Student: The target is a RelE/ParE family toxin from a type II toxin-antitoxin system of Duganella, possibly just one domain of it: MTLPITFDPAATADVVDAVHWYEGQRKGLGARFYAEMTRVVKLAAAHPLRYPLTQSDIRRISLHRFPYSIYFRVEPKRLVVLAVFHARRNPSRLTP

The starting binder is a nanobody: QVQLVESGGGLVQPGGSLRLSCAASGFTISDVAIGWYRQAPGKQRELVARFLKGIPPGYADSVKGRFTISGDNAKNTVYLQMNSLKPEDTAVYYCNALPMDLVNLGGIDIYWGQGTQVTVSS

The predicted pose of the binder on its target:
């Protein structure tokens, strides 16, 4: 039922950048961002086809407490996280 | 015991260069995200550069082309090479380590060094 999760290298960089940014704003805020991000990715992995397509085969799920969205692809045997973008960011890196 | 120790700060004229070191103990820097932050008086800490082995380094727009972050696994040390320094680069520079488990979506730990002063003054 729950798909294994893989982060693309670019998505890993997105997570690192976001956690660093929030931790720089307030001690512990990066950890809060990470906790919600991982919870939301697990939710997507449990219900991978529930979330809407944005373009081609890329789906999106948004965080509640942070203005970020998780972009992912559902593959036959895994969920691949492609990007973790701030809501105001242009998702140009995801263009096919 | 986890410890991060910054060094290499000092006083330098505009246009000069410094190399900061962040020496880690109690953990191995491979597979750990390392960031350099700076904080000028009266301002919030800002991320300057981040390093993770196997991922292209990231830089704040204000330092792109002037600063370079790199790692030396044998010395368990991350460096920040700062070239073409400007007075607005004056700050206390901190390194930070973020062990996180994106494979198992496990927890995250956050470690900070004590900082090293960089002063760019004519």
């Amino acid at each position: 039922m729950t798909l294994p999760i893989t982060f693309d290298p670019a998505a890993t960089a997105d997570v690192v950048d976001a956690v660093h940014w929030y931790e720089g704003q307030r001690k512990g805020l990066g950890a809060r961002f990470y906790a919600e991000m991982t919870r939301v990715v697990k939710l997507a992995a449990a219900h991978p086809l529930r979330y809407p397509l944005t373009q081609s085969d890329i789906r999106r799920i948004s965080l509640h407490r942070f203005p970020y969205s998780i972009y992912f692809r559902v593959e036959p045997k895994r969920l691949v996280v492609l990007a973790v973008f701030h809501a105001r960011r242009n998702p140009s890196r995801l263009t096919p | 015991q986890v410890q991060l120790v910054e060094s290499g700060g000092g006083l330098v004229q505009p246009g000069g260069s410094l190399r900061l070191s962040c020496a880690a103990s109690g953990f191995t820097i491979s597979d750990v995200a390392i960031g350099w932050y700076r904080q000028a008086p009266g301002k919030q800490r800002e991320l300057v550069a981040r390093f993770l082995k196997g991922i292209p380094p990231g830089y704040a727009d204000s330092v792109k082309g002037r600063f370079t972050i790199s790692g030396d696994n044998a010395k368990n040390t991350v460096y920040l090479q700062m070239n073409s320094l400007k007075p607005e680069d004056t700050a206390v520079y901190y390194c930070n380590a973020l062990p996180m488990d994106l494979v198992n979506l496990g927890g995250i730990d956050i470690y900070w060094g004590q900082g090293t002063q960089v002063t760019v003054s004519s």

Where do they meet?

Tutor: Mostly on the target's helices, around V16, D17, V19, H20, A31, Y34 and T38, plus strand residues I5 and F7. The nanobody uses CDR3, helped by CDR1, CDR2 and framework residues. Numbering is sequential along each chain, with no antibody scheme. Every structure and outcome here is computed, and none is measured.

Student: Each candidate is compared with the parent, the best design so far. What does the mutation I108V do?

Tutor: It ranks about the same, so the parent stays. In CDR3, isoleucine and valine both rest against target A31 and Y34, and the missing carbon seems dispensable.

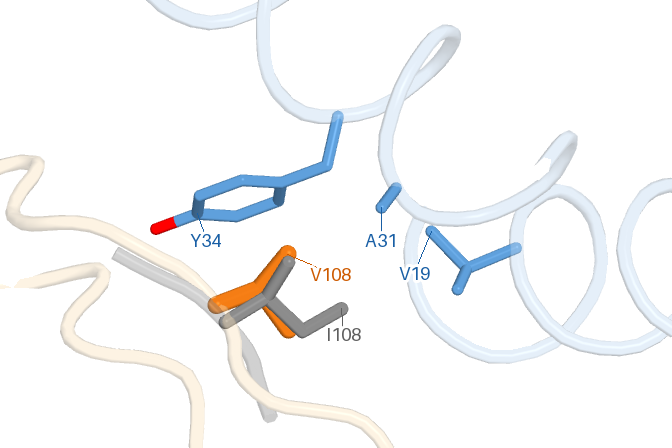
I108V beside target V19, A31 and Y34, with the old side chain gray, the new one orange and target residues blue. Only one of the repeated predictions is pictured each time, with dashes for its possible hydrogen bonds; the text goes by what most predictions agree on, which may be fewer bonds.

Student: And G35N, in CDR1?

Tutor: This candidate ranks worse. Glycine grazes target H20, while asparagine only brushes V16. Binder L98 loses its contact with H20, and G106 its backbone hydrogen bond to target Y34, so the polar side chain may unsettle its neighbors.

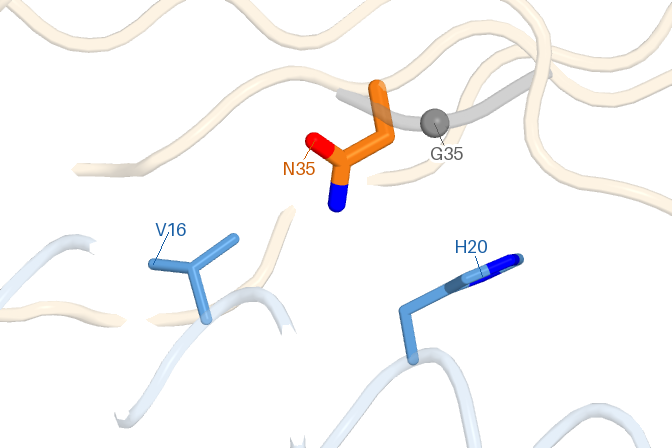
G35N with target V16 and H20.

Student: What about G35M?

Tutor: It is expected to be a weaker binder. Methionine does lie against target H20, but binder L98 again loses that contact, apparently a poor exchange.

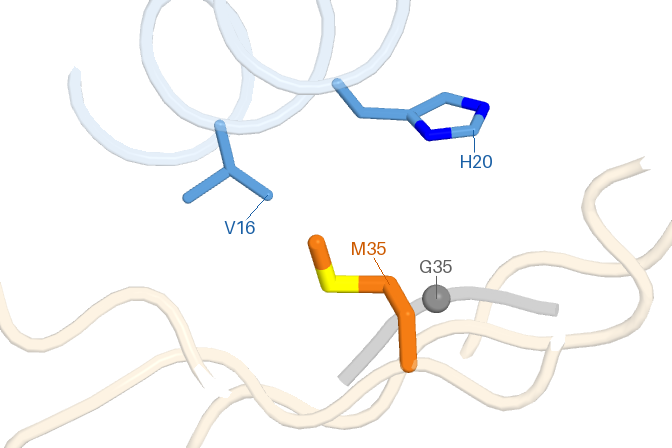
G35M with target V16 and H20.

Student: How does L102I fare?

Tutor: The ranking holds level. This CDR3 leucine touches target F7, T12 and Y34. Isoleucine keeps F7 and trades the others for V15, while binder W112 gains contact with target K27. Either hydrophobic shape seems to serve, and leucine stays.

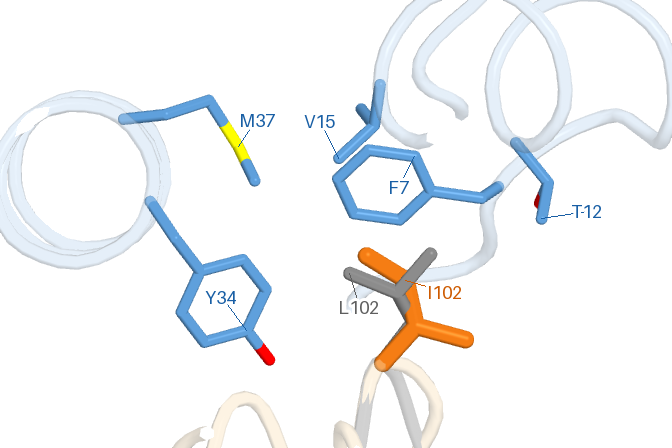
L102I among target F7, T12, V15, Y34 and M37.

Student: What happens with G107F?

Tutor: There is no real change. The CDR3 glycine skims target Y34, and phenylalanine finds no lasting contact, so its ring adds nothing to the interface.

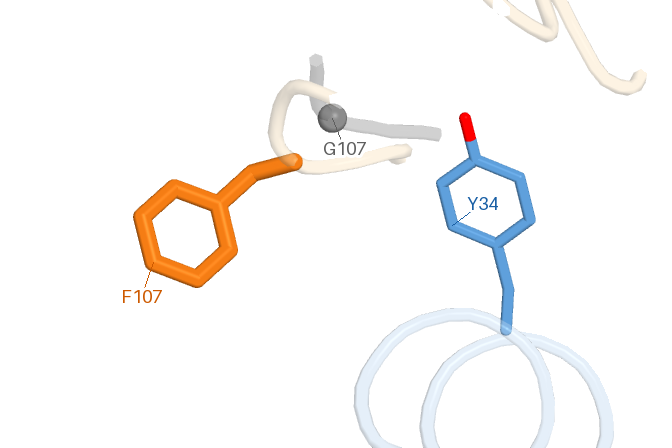
G107F with target Y34.

Student: And V103T, also in CDR3?

Tutor: It ranks alongside the parent. Valine has no stable contact with the target, and the similarly shaped but polar threonine merely grazes target I5.

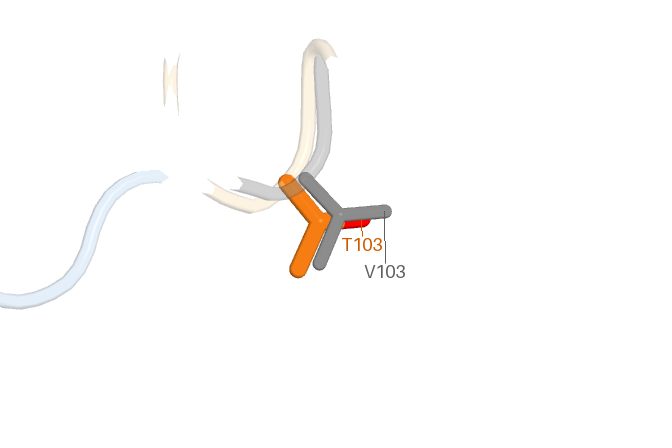
V103T, with no target residue near enough to be drawn.

Student: What does G35F do?

Tutor: It comes out about even, so glycine remains. In place of a faint touch on target H20, the ring meets V16, H20 and L94, and binder Y59 and K64 gain hydrogen bonds to target T95. The contacts don't explain why these additions bring no benefit.

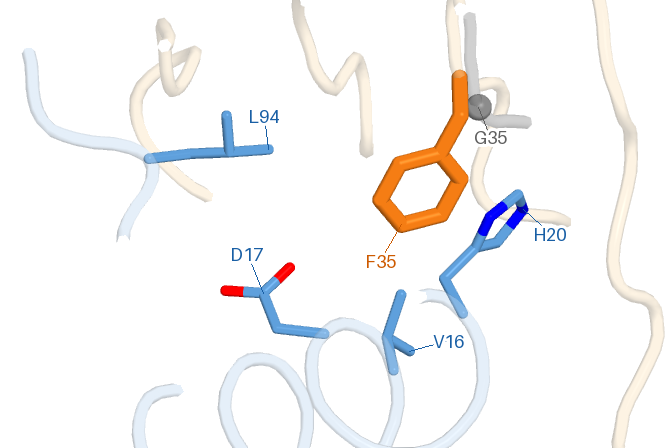
G35F among target V16, D17, H20 and L94.

Student: What about R50K, in CDR2?

Tutor: It ranks better and becomes the parent. Arginine lies against target D17 and forms a salt bridge with it, and lysine keeps the bridge without that packing. Elsewhere, binder I110 gains target G30 and W112 hydrogen-bonds to target E23, although binder R45 approaches the like-charged target K27. The slimmer side chain may let the nanobody settle more favorably while preserving the charge pair.

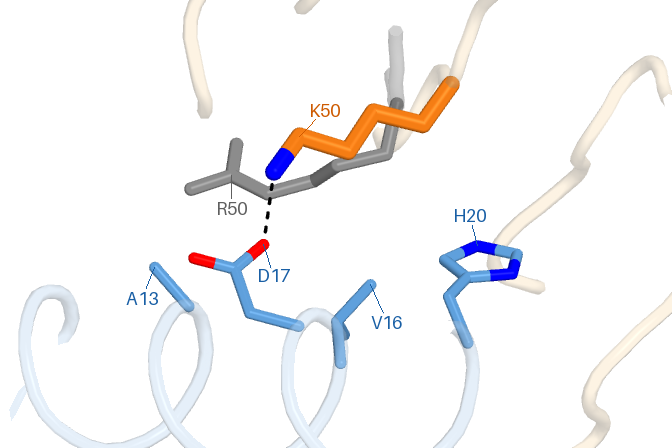
R50K with target A13, V16, D17 and H20.

Student: With K50 in place, how does I108L do?

Tutor: It is expected to be a stronger binder, and it is carried forward too. Isoleucine touches target A31 and Y34, whereas leucine touches V19 and Y34. Since valine made no difference on the earlier parent, the gain plausibly comes from leucine branching farther from the backbone and reaching V19.

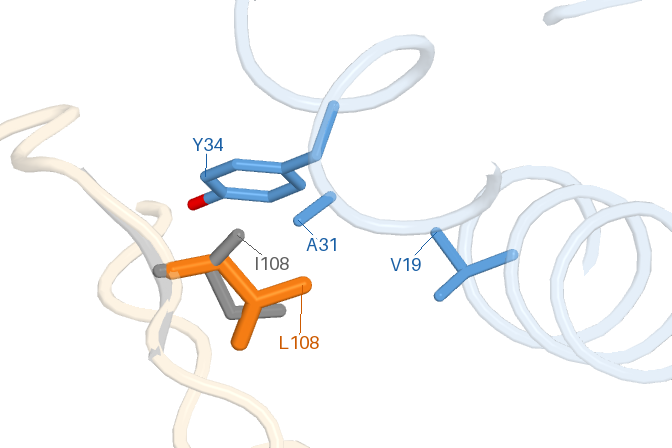
I108L with target V19, A31 and Y34.

Student: And L98E?

Tutor: It ranks far worse. This CDR3 leucine covers target V19 and H20, and with glutamate the complex cannot be placed reliably. There are no new contacts to trust, but burying a charge against that largely nonpolar patch would probably be costly.

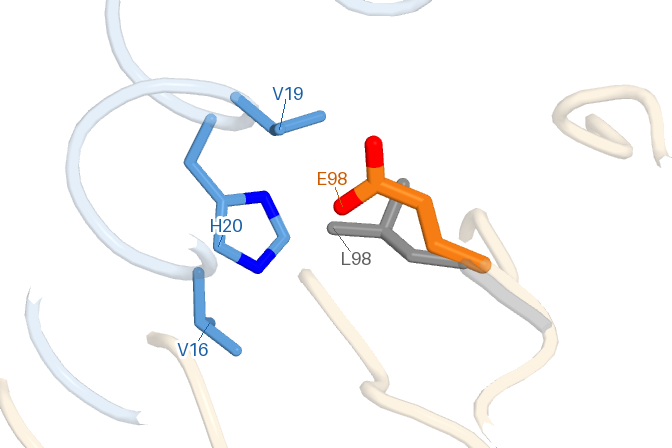
L98E laid onto the parent's pose, with target V16, V19 and H20.

Student: What comes of I110H?

Tutor: A much weaker binder is predicted. The CDR3 isoleucine sits against target E23, G30 and A31, and histidine keeps E23 and A31 while exchanging G30 for G28. That small shift hardly explains the drop, though a flat, polar ring may fit this surface less well than an aliphatic side chain.

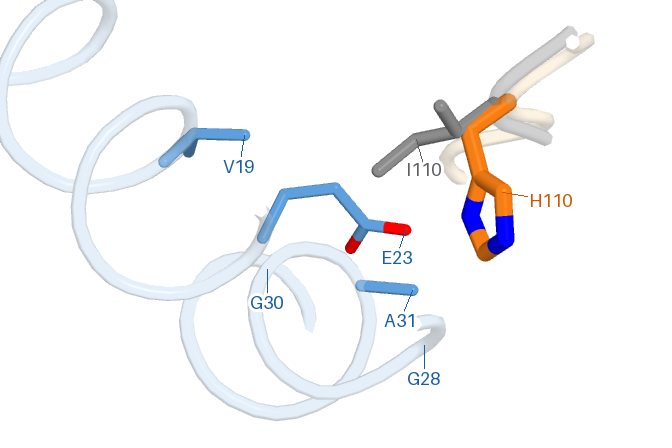
I110H among target V19, E23, G28, G30 and A31.

Student: How about G106R?

Tutor: The ranking barely moves, and the parent stays. Glycine and arginine alike make only glancing contact with target Y34, so the new charge finds no evident partner. Neighboring L105 loses target V41 without apparent cost.

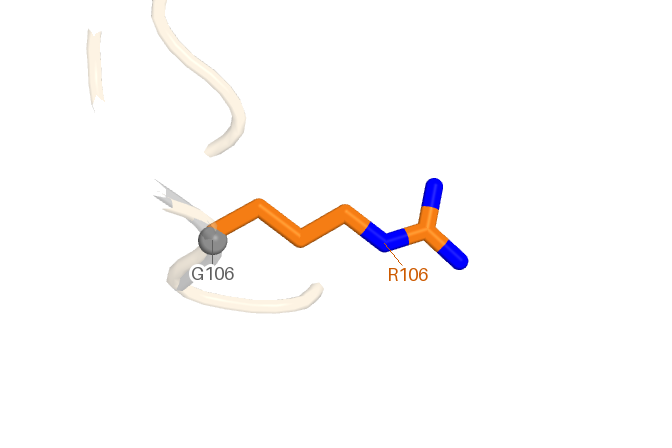
G106R, with no target residue close enough to be drawn.

Student: And I55L, in CDR2?

Tutor: It ties with the parent, which keeps isoleucine. Both side chains lean on target A13, and binder Y37 gains packing against target H20. Branching seems to matter little here.

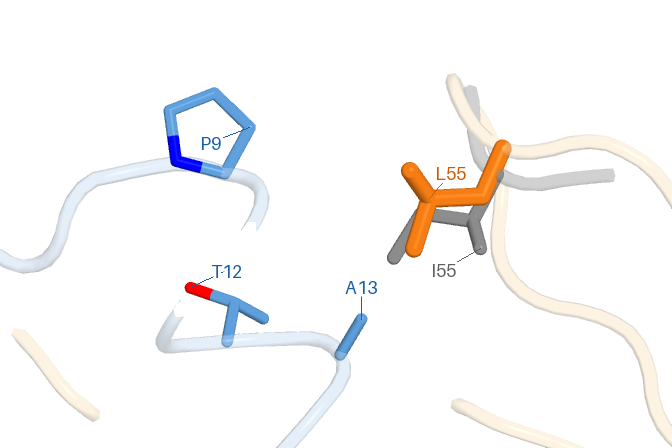
I55L beside target P9, T12 and A13.

Student: What does G35T do?

Tutor: This candidate ranks far worse. Glycine's light touch on target H20 gives way to a light touch on V16, and the surroundings rearrange. Binder Y37 packs against H20 but loses its hydrogen bond to that residue's backbone, and K50 loses H20. Binder I55 slides from target A13 to P9, and L52 meets target T12. Threonine may disturb the seating around H20, but size alone can't be the reason, since phenylalanine was tolerated on the earlier parent.

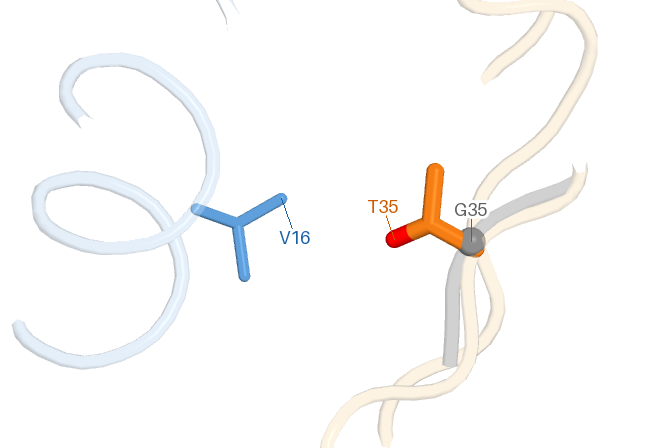
G35T with target V16, the parent laid onto the new pose.

Student: What about V103T on the current parent?

Tutor: Again the ranking is essentially unchanged. Neither valine nor threonine holds a contact with the target, so the hydroxyl has little to affect.

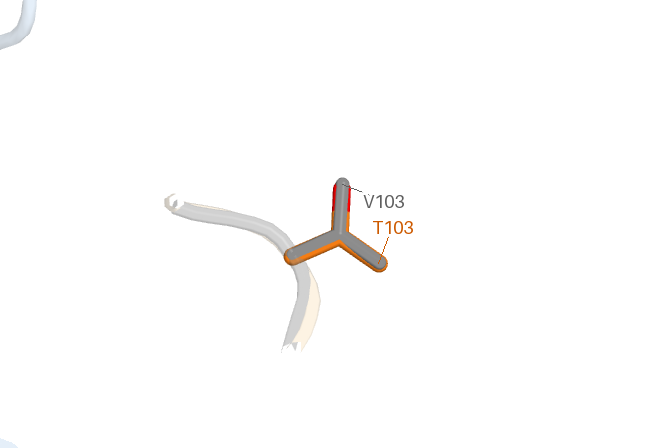
V103T on this parent, with no target residue within drawing range.

Student: And L105W?

Tutor: It is expected to be a far weaker binder. The CDR3 leucine nestles among target I5, F7, T38, V41 and K42, and its backbone hydrogen-bonds to K42. Tryptophan touches all of these and adds M37, but the hydrogen bond is gone. The bulky ring probably overfills the pocket and displaces the loop.

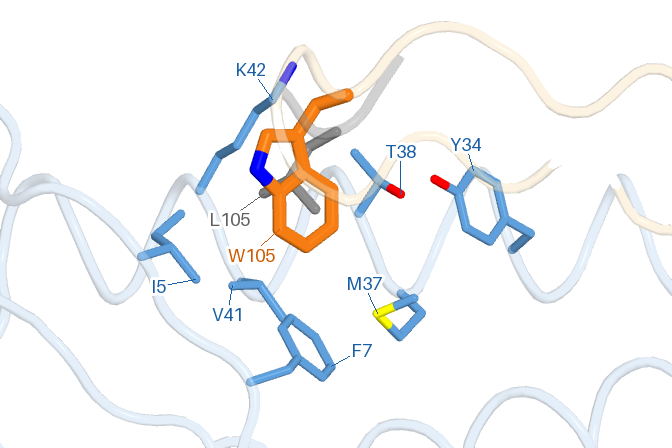
L105W among target I5, F7, Y34, M37, T38, V41 and K42.

Student: How does A33W fare?

Tutor: It ranks much worse. In CDR1, alanine already reaches target V16, and tryptophan finds no additional partner. Binder Y37 gains packing against target H20, but I55 loses target A13 and L105 loses target V41. Those scattered losses suggest that the large ring wedges the surfaces apart.

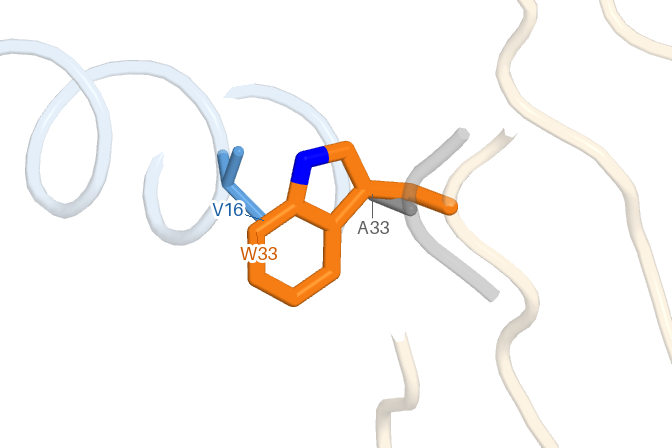
A33W against target V16.

Student: Which design comes out best overall?

Tutor: The one carrying R50K+I108L, which ranks far better than the start and has a confidently predicted interface: QVQLVESGGGLVQPGGSLRLSCAASGFTISDVAIGWYRQAPGKQRELVAKFLKGIPPGYADSVKGRFTISGDNAKNTVYLQMNSLKPEDTAVYYCNALPMDLVNLGGLDIYWGQGTQVTVSS

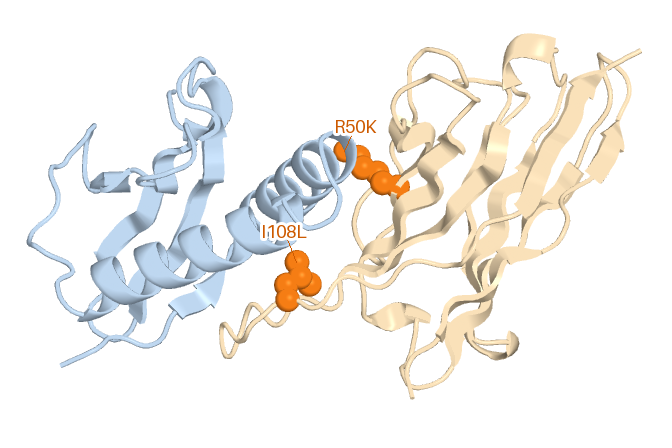
The final complex, with the target pale blue, the binder pale orange and the side chains that differ from the start as orange spheres.

Student: So what does this target want from a binder?

Tutor: The predictions favor aliphatic CDR3 side chains fitted to its helices and adjoining strand. Binder L98 covers target V19 and H20, L105 fills the pocket between target F7 and V41, L108 spans target V19 and Y34, and I110 rests by target A31. Position 102 takes leucine or isoleucine against target F7, and CDR2 position 55 takes either against target A13.

For polar contacts, they favor lysine over arginine at 50, opposite target D17. The best design also has hydrogen bonds from Y37 to target H20, from the D101 backbone to target Y34 and from W112 to target E23, though no mutation tests those residues directly. Positions 103, 106 and 107 hardly engage the target and tolerate the changes tried.

The predictions argue against glutamate at 98, histidine at 110 and tryptophan at 33 or 105. Position 35 is best left as glycine: asparagine, methionine and threonine rank worse, and phenylalanine only draws level. On this surface, a close fit appears to matter more than extra contacts.